Substitutions in a minibinder against an archaeal NADH:ubiquinone oxidoreductase subunit

Target sequence: MSQDLEKRLKEILPYAEIYKIYKNKYYAKIPKDKWLESAKKLKDAGFVLLSAVTAVDRLNSIEVMFICRRLEANGLVIVGTLIDRNDPRILSLVPIWEGAHFHERETFDLMGVYFEGNPDLRRILLPDHWVGHPLRKDYKW

Starting binder sequence: MKTLEQKIRELRASLHRKLREIRENGGSSEDVQEAVKEAALEFWEIADEHRGDPNAFEILKKVV

Computed backbone of the complex, before any changes:
């Protein structure tokens, strides 16, 4: 019998606020200082496929998210936290998933989130000389 | 068959052409944001195709 995904997520991430989005799709809201720990716990629990690392500008803060899945069962979890848009730093997930590297570069490039510990954090889409981060809501050209 | 590196280089080139055109036509910040959002969606498709591939990580480190 499959274990209830919501119950399982509450066991893995006891500090998270768990929200159901849809059958087998959940959002886990976590404190910023649990970012790397949460990624590690989820991967150890079988969420080995990283789908994305991304960010959204919430005007008062930036929401940073990673999205991961289990290989052998339906289940997708989005893990999100809020960071200060005037000090937009968070730990890199590269130690957990090597594929996080280029998602973090894209998010840095377009949103200006600095991923501490990323070995080569630089623009990947915009020209090197480009000023600013276009997906920020206050972006001016 | 296109490699990951080729896909990323083509995406960058397409975006840079669009950004140049927006500048030449006197476009707005919103025009830039639209072009960038479109490029980001295409980037996610490329990333999804190569999710979890250790060789993809090494290739992307060399692009740009």
């Amino acid at each position: 019998m499959s274990q209830d995904l919501e119950k399982r997520l509450k066991e893995i991430l006891p500090y998270a606020e768990i929200y159901k989005i849809y059958k087998n799709k959940y959002y886990a809201k976590i404190p910023k200082d649990k970012w790397l720990e949460s990624a590690k716990k989820l991967k150890d629990a079988g969420f080995v496929l990283l789908s994305a690392v991304t960010a959204v500008d919430r005007l008062n803060s930036i929401e940073v998210m990673f999205i991961c899945r289990r290989l052998e069962a339906n289940g997708l979890v989005i893990v999100g936290t809020l960071i200060d848009r005037n000090d937009p730093r968070i730990l890199s997930l590269v130690p957990i998933w090597e594929g996080a590297h280029f998602h973090e570069r894209e998010t840095f490039d377009l949103m200006g989130v600095y991923f501490e510990g990323n070995p080569d954090l630089r623009r990947i889409l915009l020209p090197d000389h480009w000023v600013g981060h276009p997906l920020r809501k206050d972006y001016k050209w | 068959m296109k490699t990951l590196e080729q896909k990323i280089r083509e995406l960058r080139a397409s975006l840079h052409r669009k950004l140049r055109e927006i500048r030449e036509n006197g476009g707005s910040s919103e025009d830039v944001q639209e072009a960038v959002k479109e490029a980001a969606l295409e980037f996610w498709e490329i990333a999804d195709e190569h999710r979890g591939d250790p060789n993809a990580f090494e290739i992307l480190k060399k692009v740009v």

The target was the NADH:ubiquinone oxidoreductase 30kDa subunit domain-containing protein of a Thermoproteota archaeon, or possibly one domain of it. Its site comprised a helical region carrying F102, H103, E106 and L110, strand residues including T54 and A55, and loops rich in nonpolar side chains from I124 to W141. The binder had 64 residues in three helices.

All structures and outcomes here were computed from models of the interface, and none was measured. Each step altered the incumbent, the best binder so far, and was compared with it. Substitutions were carried forward only where stated.

Step 1 was I22->E + A40->P + L60->E. I22 had rested on target W141, A40 had grazed target E106, L110 and L125, and L60 had contacted target F102 and R105. Computed binding went down. The binder shifted, E22 stayed on target W141, and E60 lost both of leucine's partners. A proline within helix 2 and a charge at a nonpolar contact were both plausible causes.

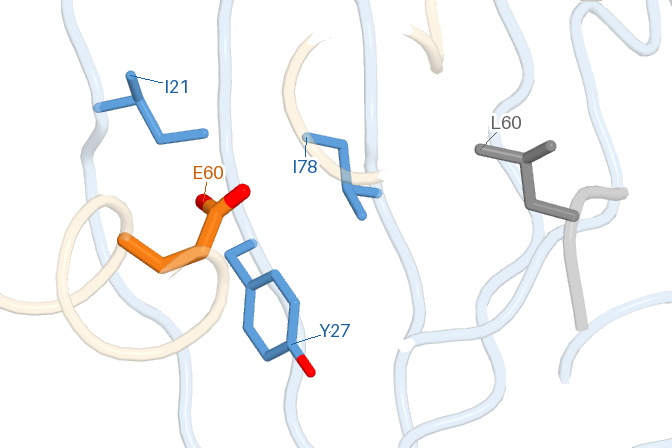
L60->E near target I21, Y27 and I78, with the old binder laid onto the new pose, the old side chain gray, the new one orange and target residues blue. Dashes in these pictures mark polar contacts in a single prediction; the text follows the consensus of the predictions, so the two can differ.

In step 2, Q33->K + A39->G, the glutamine had hydrogen-bonded to the target backbone at P134 and R136, while the alanine had skimmed target L125. The calculation disfavored the pair. K33 kept a contact with target Y139 but neither bond. That loss may have mattered, as may glycine's tendency to loosen a helix.

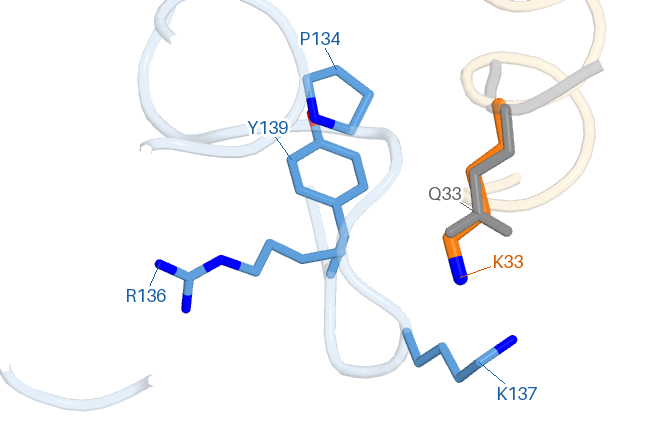
Q33->K with target P134, R136, K137 and Y139.

Step 3, L15->A, shortened a helix 1 side chain that lay against target L125. It came out far behind in the prediction. Alanine made no lasting target contact, and binder R12 also lost its hold on L125, suggesting that this target leucine needed nonpolar cover.

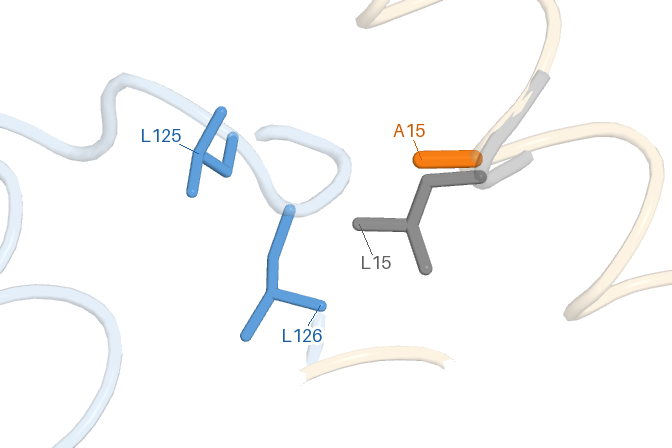
L15->A beside target L125 and L126.

Step 4 made L19->Y, where leucine had leaned on target W130. The change was predicted to be damaging. Tyrosine reached both P127 and W130 of the target, but binder V32 came away from target P134. The larger ring may have disturbed the neighboring fit.

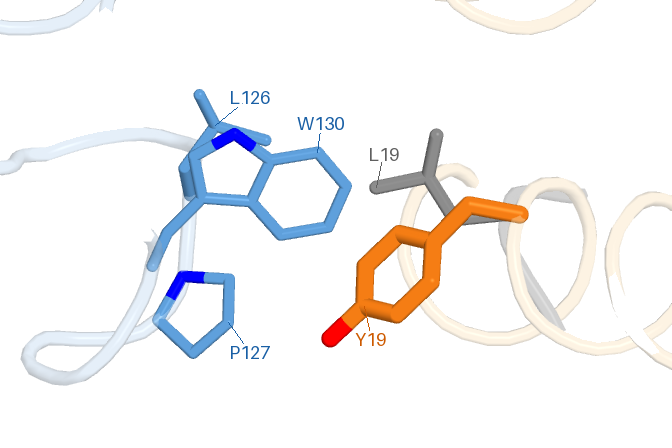
L19->Y with target L126, P127 and W130.

Step 5 combined I22->Y + V32->F + K37->Y. V32 had nestled among target W130, P134, Y139 and W141, with I22 also on W141 and K37 on target L135. Computed binding went down sharply. F32 retained only the two tryptophans, the tyrosines made little or no contact, and hydrogen bonds to the target backbone at R136 and W141 disappeared. Phenylalanine was possibly too bulky for the valine's niche, though it was never tested alone.

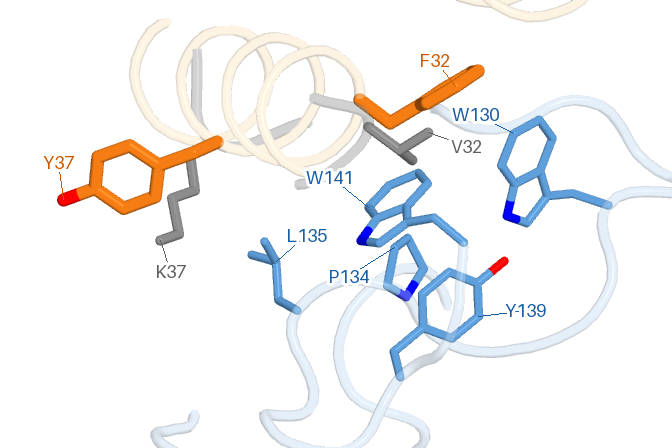
V32->F and K37->Y among target W130, P134, L135, Y139 and W141.

Step 6, L11->I, altered another helix 1 contact with target L125. It was predicted to be tolerated, with no gain. Isoleucine only brushed that residue, so close packing from position 11 seemed dispensable.

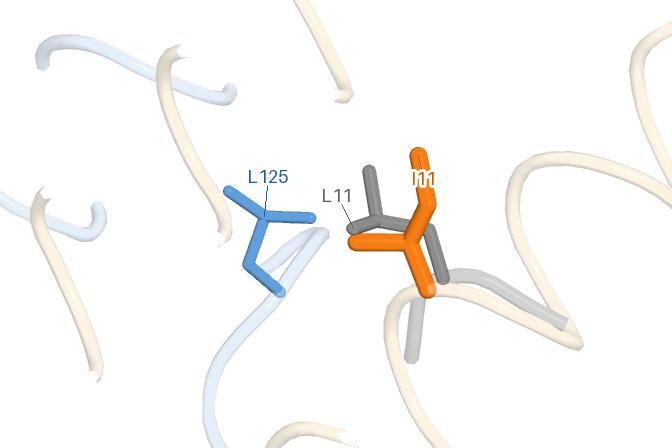
L11->I next to target L125.

Step 7 was H16->F + F43->H + R51->D. H16 had hydrogen-bonded to the backbone of target L125, F43 had sat among target F102, E106, I124 and L125, and R51 had touched target S51. The calculation strongly disfavored the set. F16 lost the backbone bond and D51 made only faint contact. H43 gained a hydrogen bond to target E106 but left F102 and I124, probably a poor exchange for nonpolar packing.

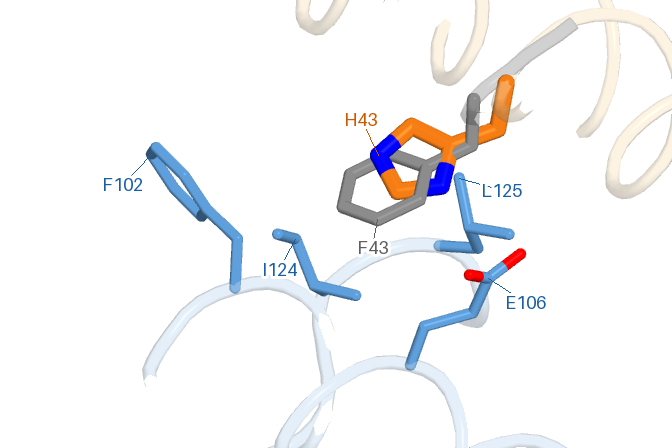
F43->H with target F102, E106, I124 and L125.

Step 8, A40->I + F43->I, replaced the helix 2 alanine near target E106 and the phenylalanine spanning target F102 and L125. The design fell far behind in the prediction. I40 reached target L110 and L135, but I43 held only target F102, and helix 1 lost packing on target I124 and L125. Isoleucine's branch near the backbone may have fitted poorly at either position.

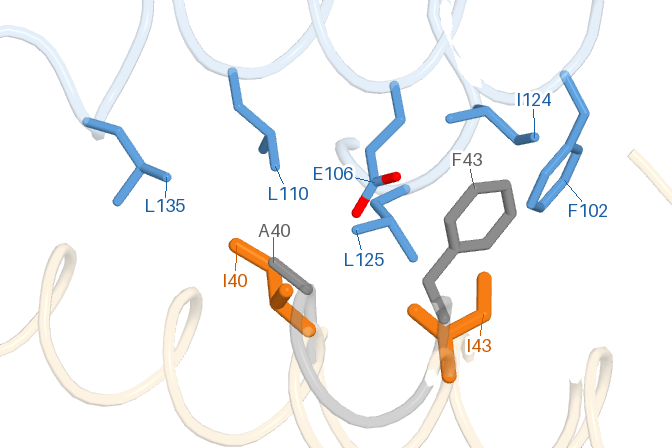
F43->I and A40->I with target F102, E106, L110, I124, L125 and L135.

Step 9 made E30->A + F43->L, changing the same phenylalanine and a glutamate with no regular target partner. Computed binding held level. L43 preserved all four of phenylalanine's contacts, which suggested that position 43 needed nonpolar bulk of suitable shape more than an aromatic ring.

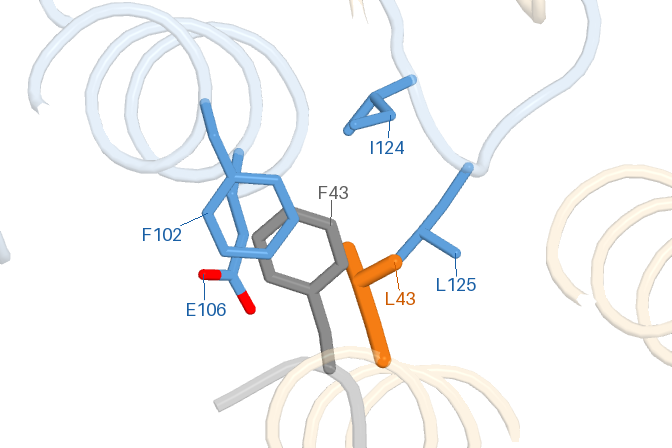
F43->L among target F102, E106, I124 and L125.

Step 10 was R12->Y + V32->S + R51->K. R12 had lain along target I124 and L125, bonding to the backbone of I124. V32 had occupied the niche by target W130, and R51 had met target S51. The combination was predicted to be severely damaging. The binder could not be placed reliably, so no contacts were available to explain the result.

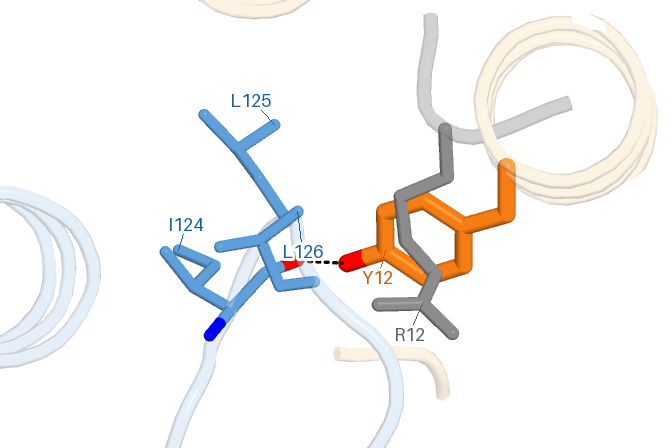
R12->Y with target I124, L125 and L126.

Step 11, A47->L, enlarged a helix 2 residue that had scarcely reached target H103. It came out ahead in the prediction and became the incumbent. Leucine settled against target F102, and the gain likely came from burying more of that aromatic ring with a side chain well suited to a helix.

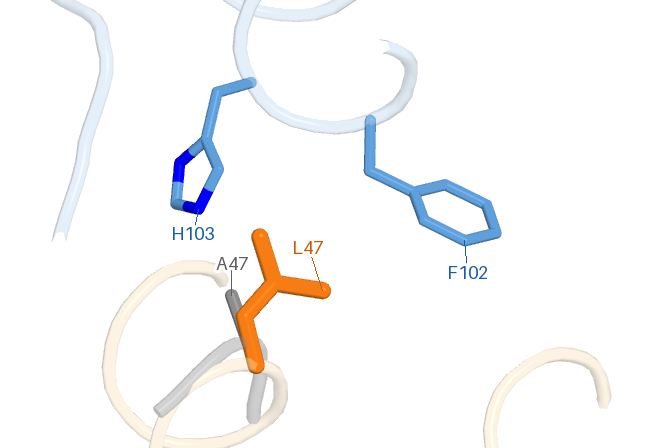
A47->L beside target F102 and H103.

Step 12 was V36->A + W44->L. V36 had contacted target L110, P134 and L135, while W44 had covered target A52 and T54 and hydrogen-bonded to E106. Computed binding went up, and both substitutions were carried forward. A36 kept only target P134, and L44 merely grazed target S51, A52 and H103. These sparser contacts did not explain the gain, although relief of crowding was one possibility.

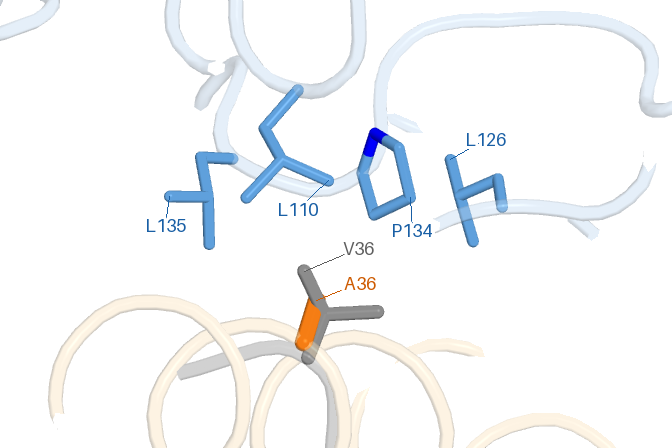
V36->A with target L110, L126, P134 and L135.

Step 13, R12->F + Q33->I + A40->E, replaced two residues that bonded to the target backbone and the alanine near target E106. It was heavily disfavored by the calculation. F12 and I33 still lay against the target loops but could not form those bonds, and E40 put a negative charge beside target E106. Both repulsion and lost hydrogen bonds probably contributed.

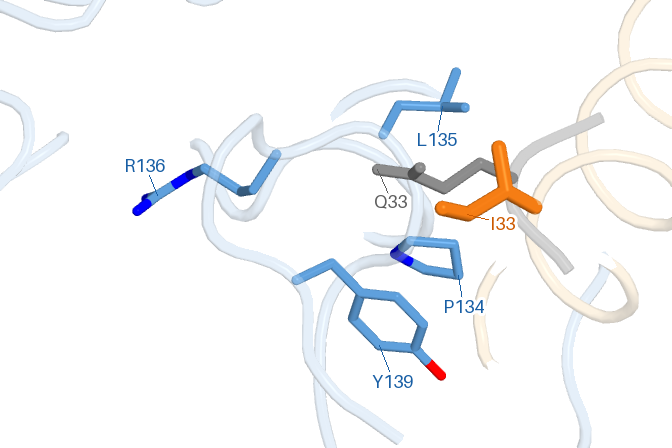
Q33->I with target P134, L135, R136 and Y139.

Step 14 combined I22->Q + S28->E + R51->P. I22 and, faintly, S28 had touched target W141, while R51 in this incumbent had bonded to the backbone of target L50. Computed binding went down steeply. The binder moved, and none of the new residues held a stable target contact. Losing anchors at both ends of helix 2 may have caused the shift.

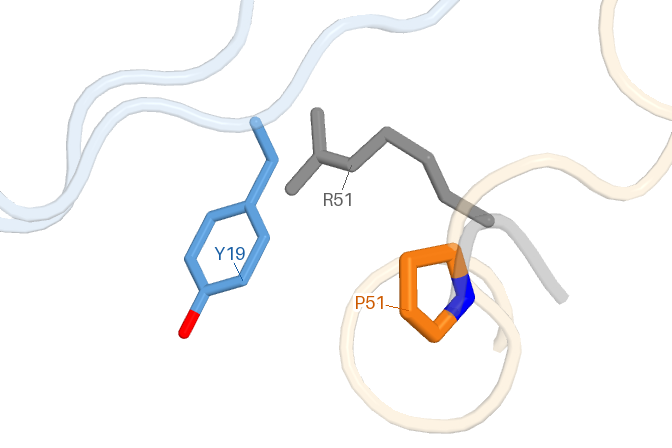
R51->P and target Y19, with the old binder laid onto the new pose.

Step 15 was Q33->K + A40->R + V63->I. Q33 had bonded to the target backbone at P134 and R136, A40 had sat loosely by target E106, and V63 had lacked a partner. The prediction was essentially unchanged. R40 formed a salt bridge with target E106 and a hydrogen bond to the backbone of target A55, and I63 met target M65. K33 gave up glutamine's bonds, so gains and losses may have canceled.

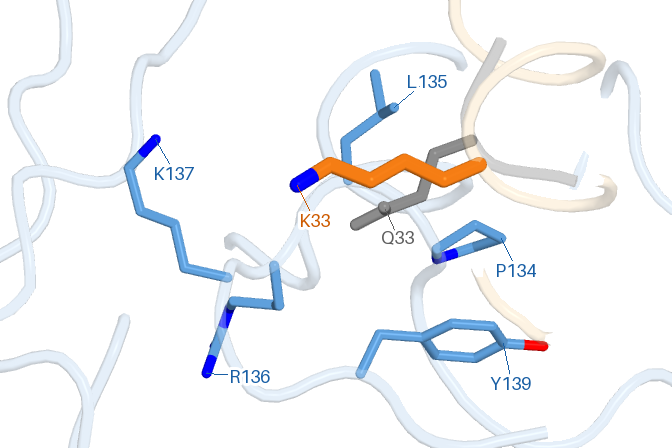
Q33->K among target P134, L135, R136, K137 and Y139.

Step 16 made A40->T + F57->L, changing the alanine near target E106 and a helix 3 residue that by then had no consistent contact. The pair came out behind in the prediction. T40 hydrogen-bonded to target E106 and L57 reached target E98 and F102, while binder R51 lost its bond to target L50. The contacts gave no clear reason for the decline.

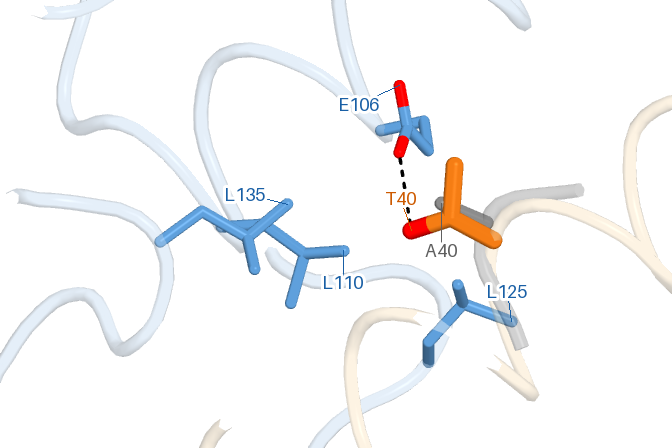
A40->T with target E106, L110, L125 and L135.

Step 17 was K37->Y + A40->R + N55->E. K37 had rested on target L135, A40 had lightly touched target E106, L110 and L125, and N55 had no steady partner. The set was predicted to be advantageous and was carried forward. R40 paired with target E106, hydrogen-bonded to target T54 and the A55 backbone, and lay against target L135. Y37 hardly touched the target and E55 stayed free, making arginine the likeliest contributor, although no variant isolated it.

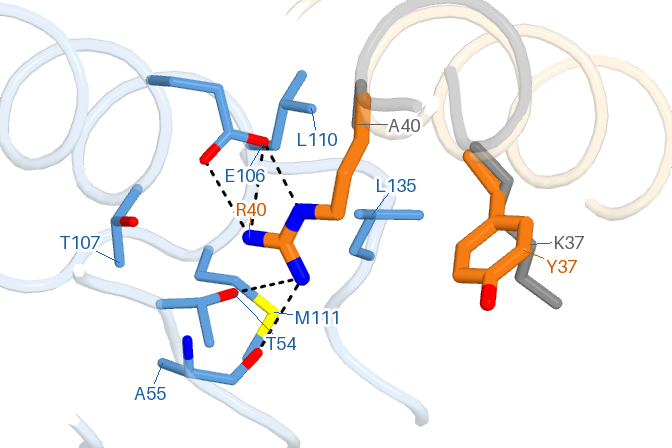
A40->R and K37->Y with target T54, A55, E106, L110 and L135.

In step 18, L15->V + L19->N + Y37->F, the old residues had respectively covered target L125, contacted target P127 and W130, and skimmed target L135. The calculation showed no real preference. V15 still brushed target L125 and L126, N19 kept target W130, and F37 behaved like tyrosine. Valine perhaps preserved a minimum of cover that alanine had not.

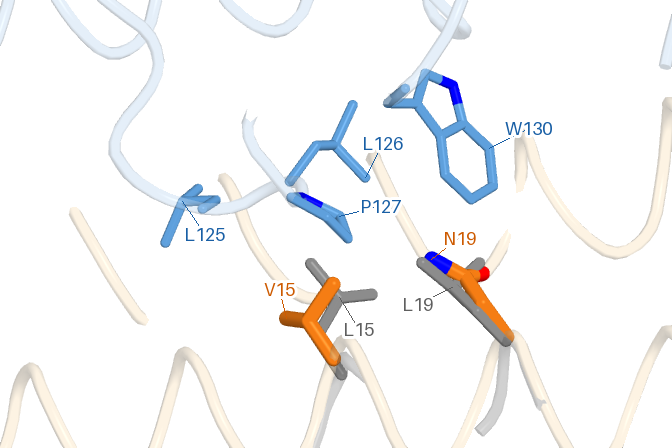
L19->N and L15->V with target L125, L126, P127 and W130.

Step 19, H16->F + R40->K, replaced the histidine bonded to the backbone of target L125 and the arginine paired with target E106. Computed binding stayed about the same. F16 remained on target L126 and P127 without the bond. K40 bonded to target T54 and lay against E106 and L110, though without a salt bridge. A long, positive side chain may therefore have sufficed at position 40.

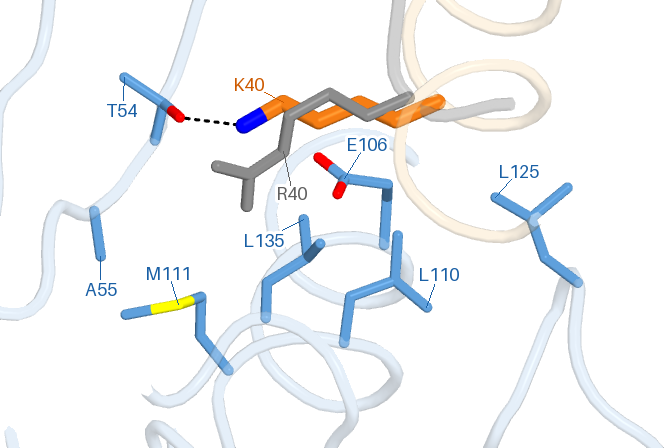
R40->K among target T54, A55, E106, L110 and L135.

The best design overall came from step 17 and stood far ahead of the start in the prediction. It carried V36->A + K37->Y + A40->R + W44->L + A47->L + N55->E.

Final binder sequence: MKTLEQKIRELRASLHRKLREIRENGGSSEDVQEAAYEARLEFLEILDEHRGDPEAFEILKKVV

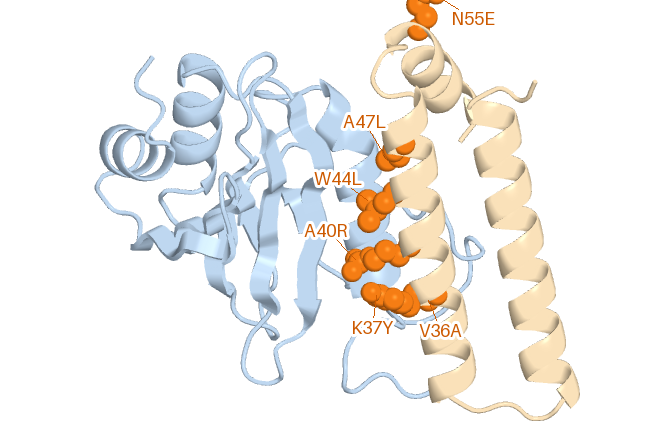
The final complex, with the target pale blue, the binder pale orange and side chains that differ from the start as orange spheres.

The predictions favored nonpolar cover over target F102, I124 and L125. On the binder this meant leucine at 47, phenylalanine or leucine at 43, and leucine at 15, where valine was tolerated in combination. Positions 15 and 47 had the most direct evidence, each having been changed alone. Along the target loops, the leading designs kept a compact V32, I22 against target W141, and R12 and Q33 for hydrogen bonds to the target backbone. Near the acidic target E106, the calculation favored designs with arginine or lysine at binder position 40, both tried only after positions 36 and 44 had been made smaller together.

The predictions argued against alanine at binder position 15 and tyrosine at 19. With less certainty, because other substitutions came along, they also disfavored phenylalanine or serine at 32, histidine or isoleucine at 43, and glutamate, proline, isoleucine or threonine at 40. Extra contacts alone were a poor guide to computed binding, since a new one often came with the loss of others nearby.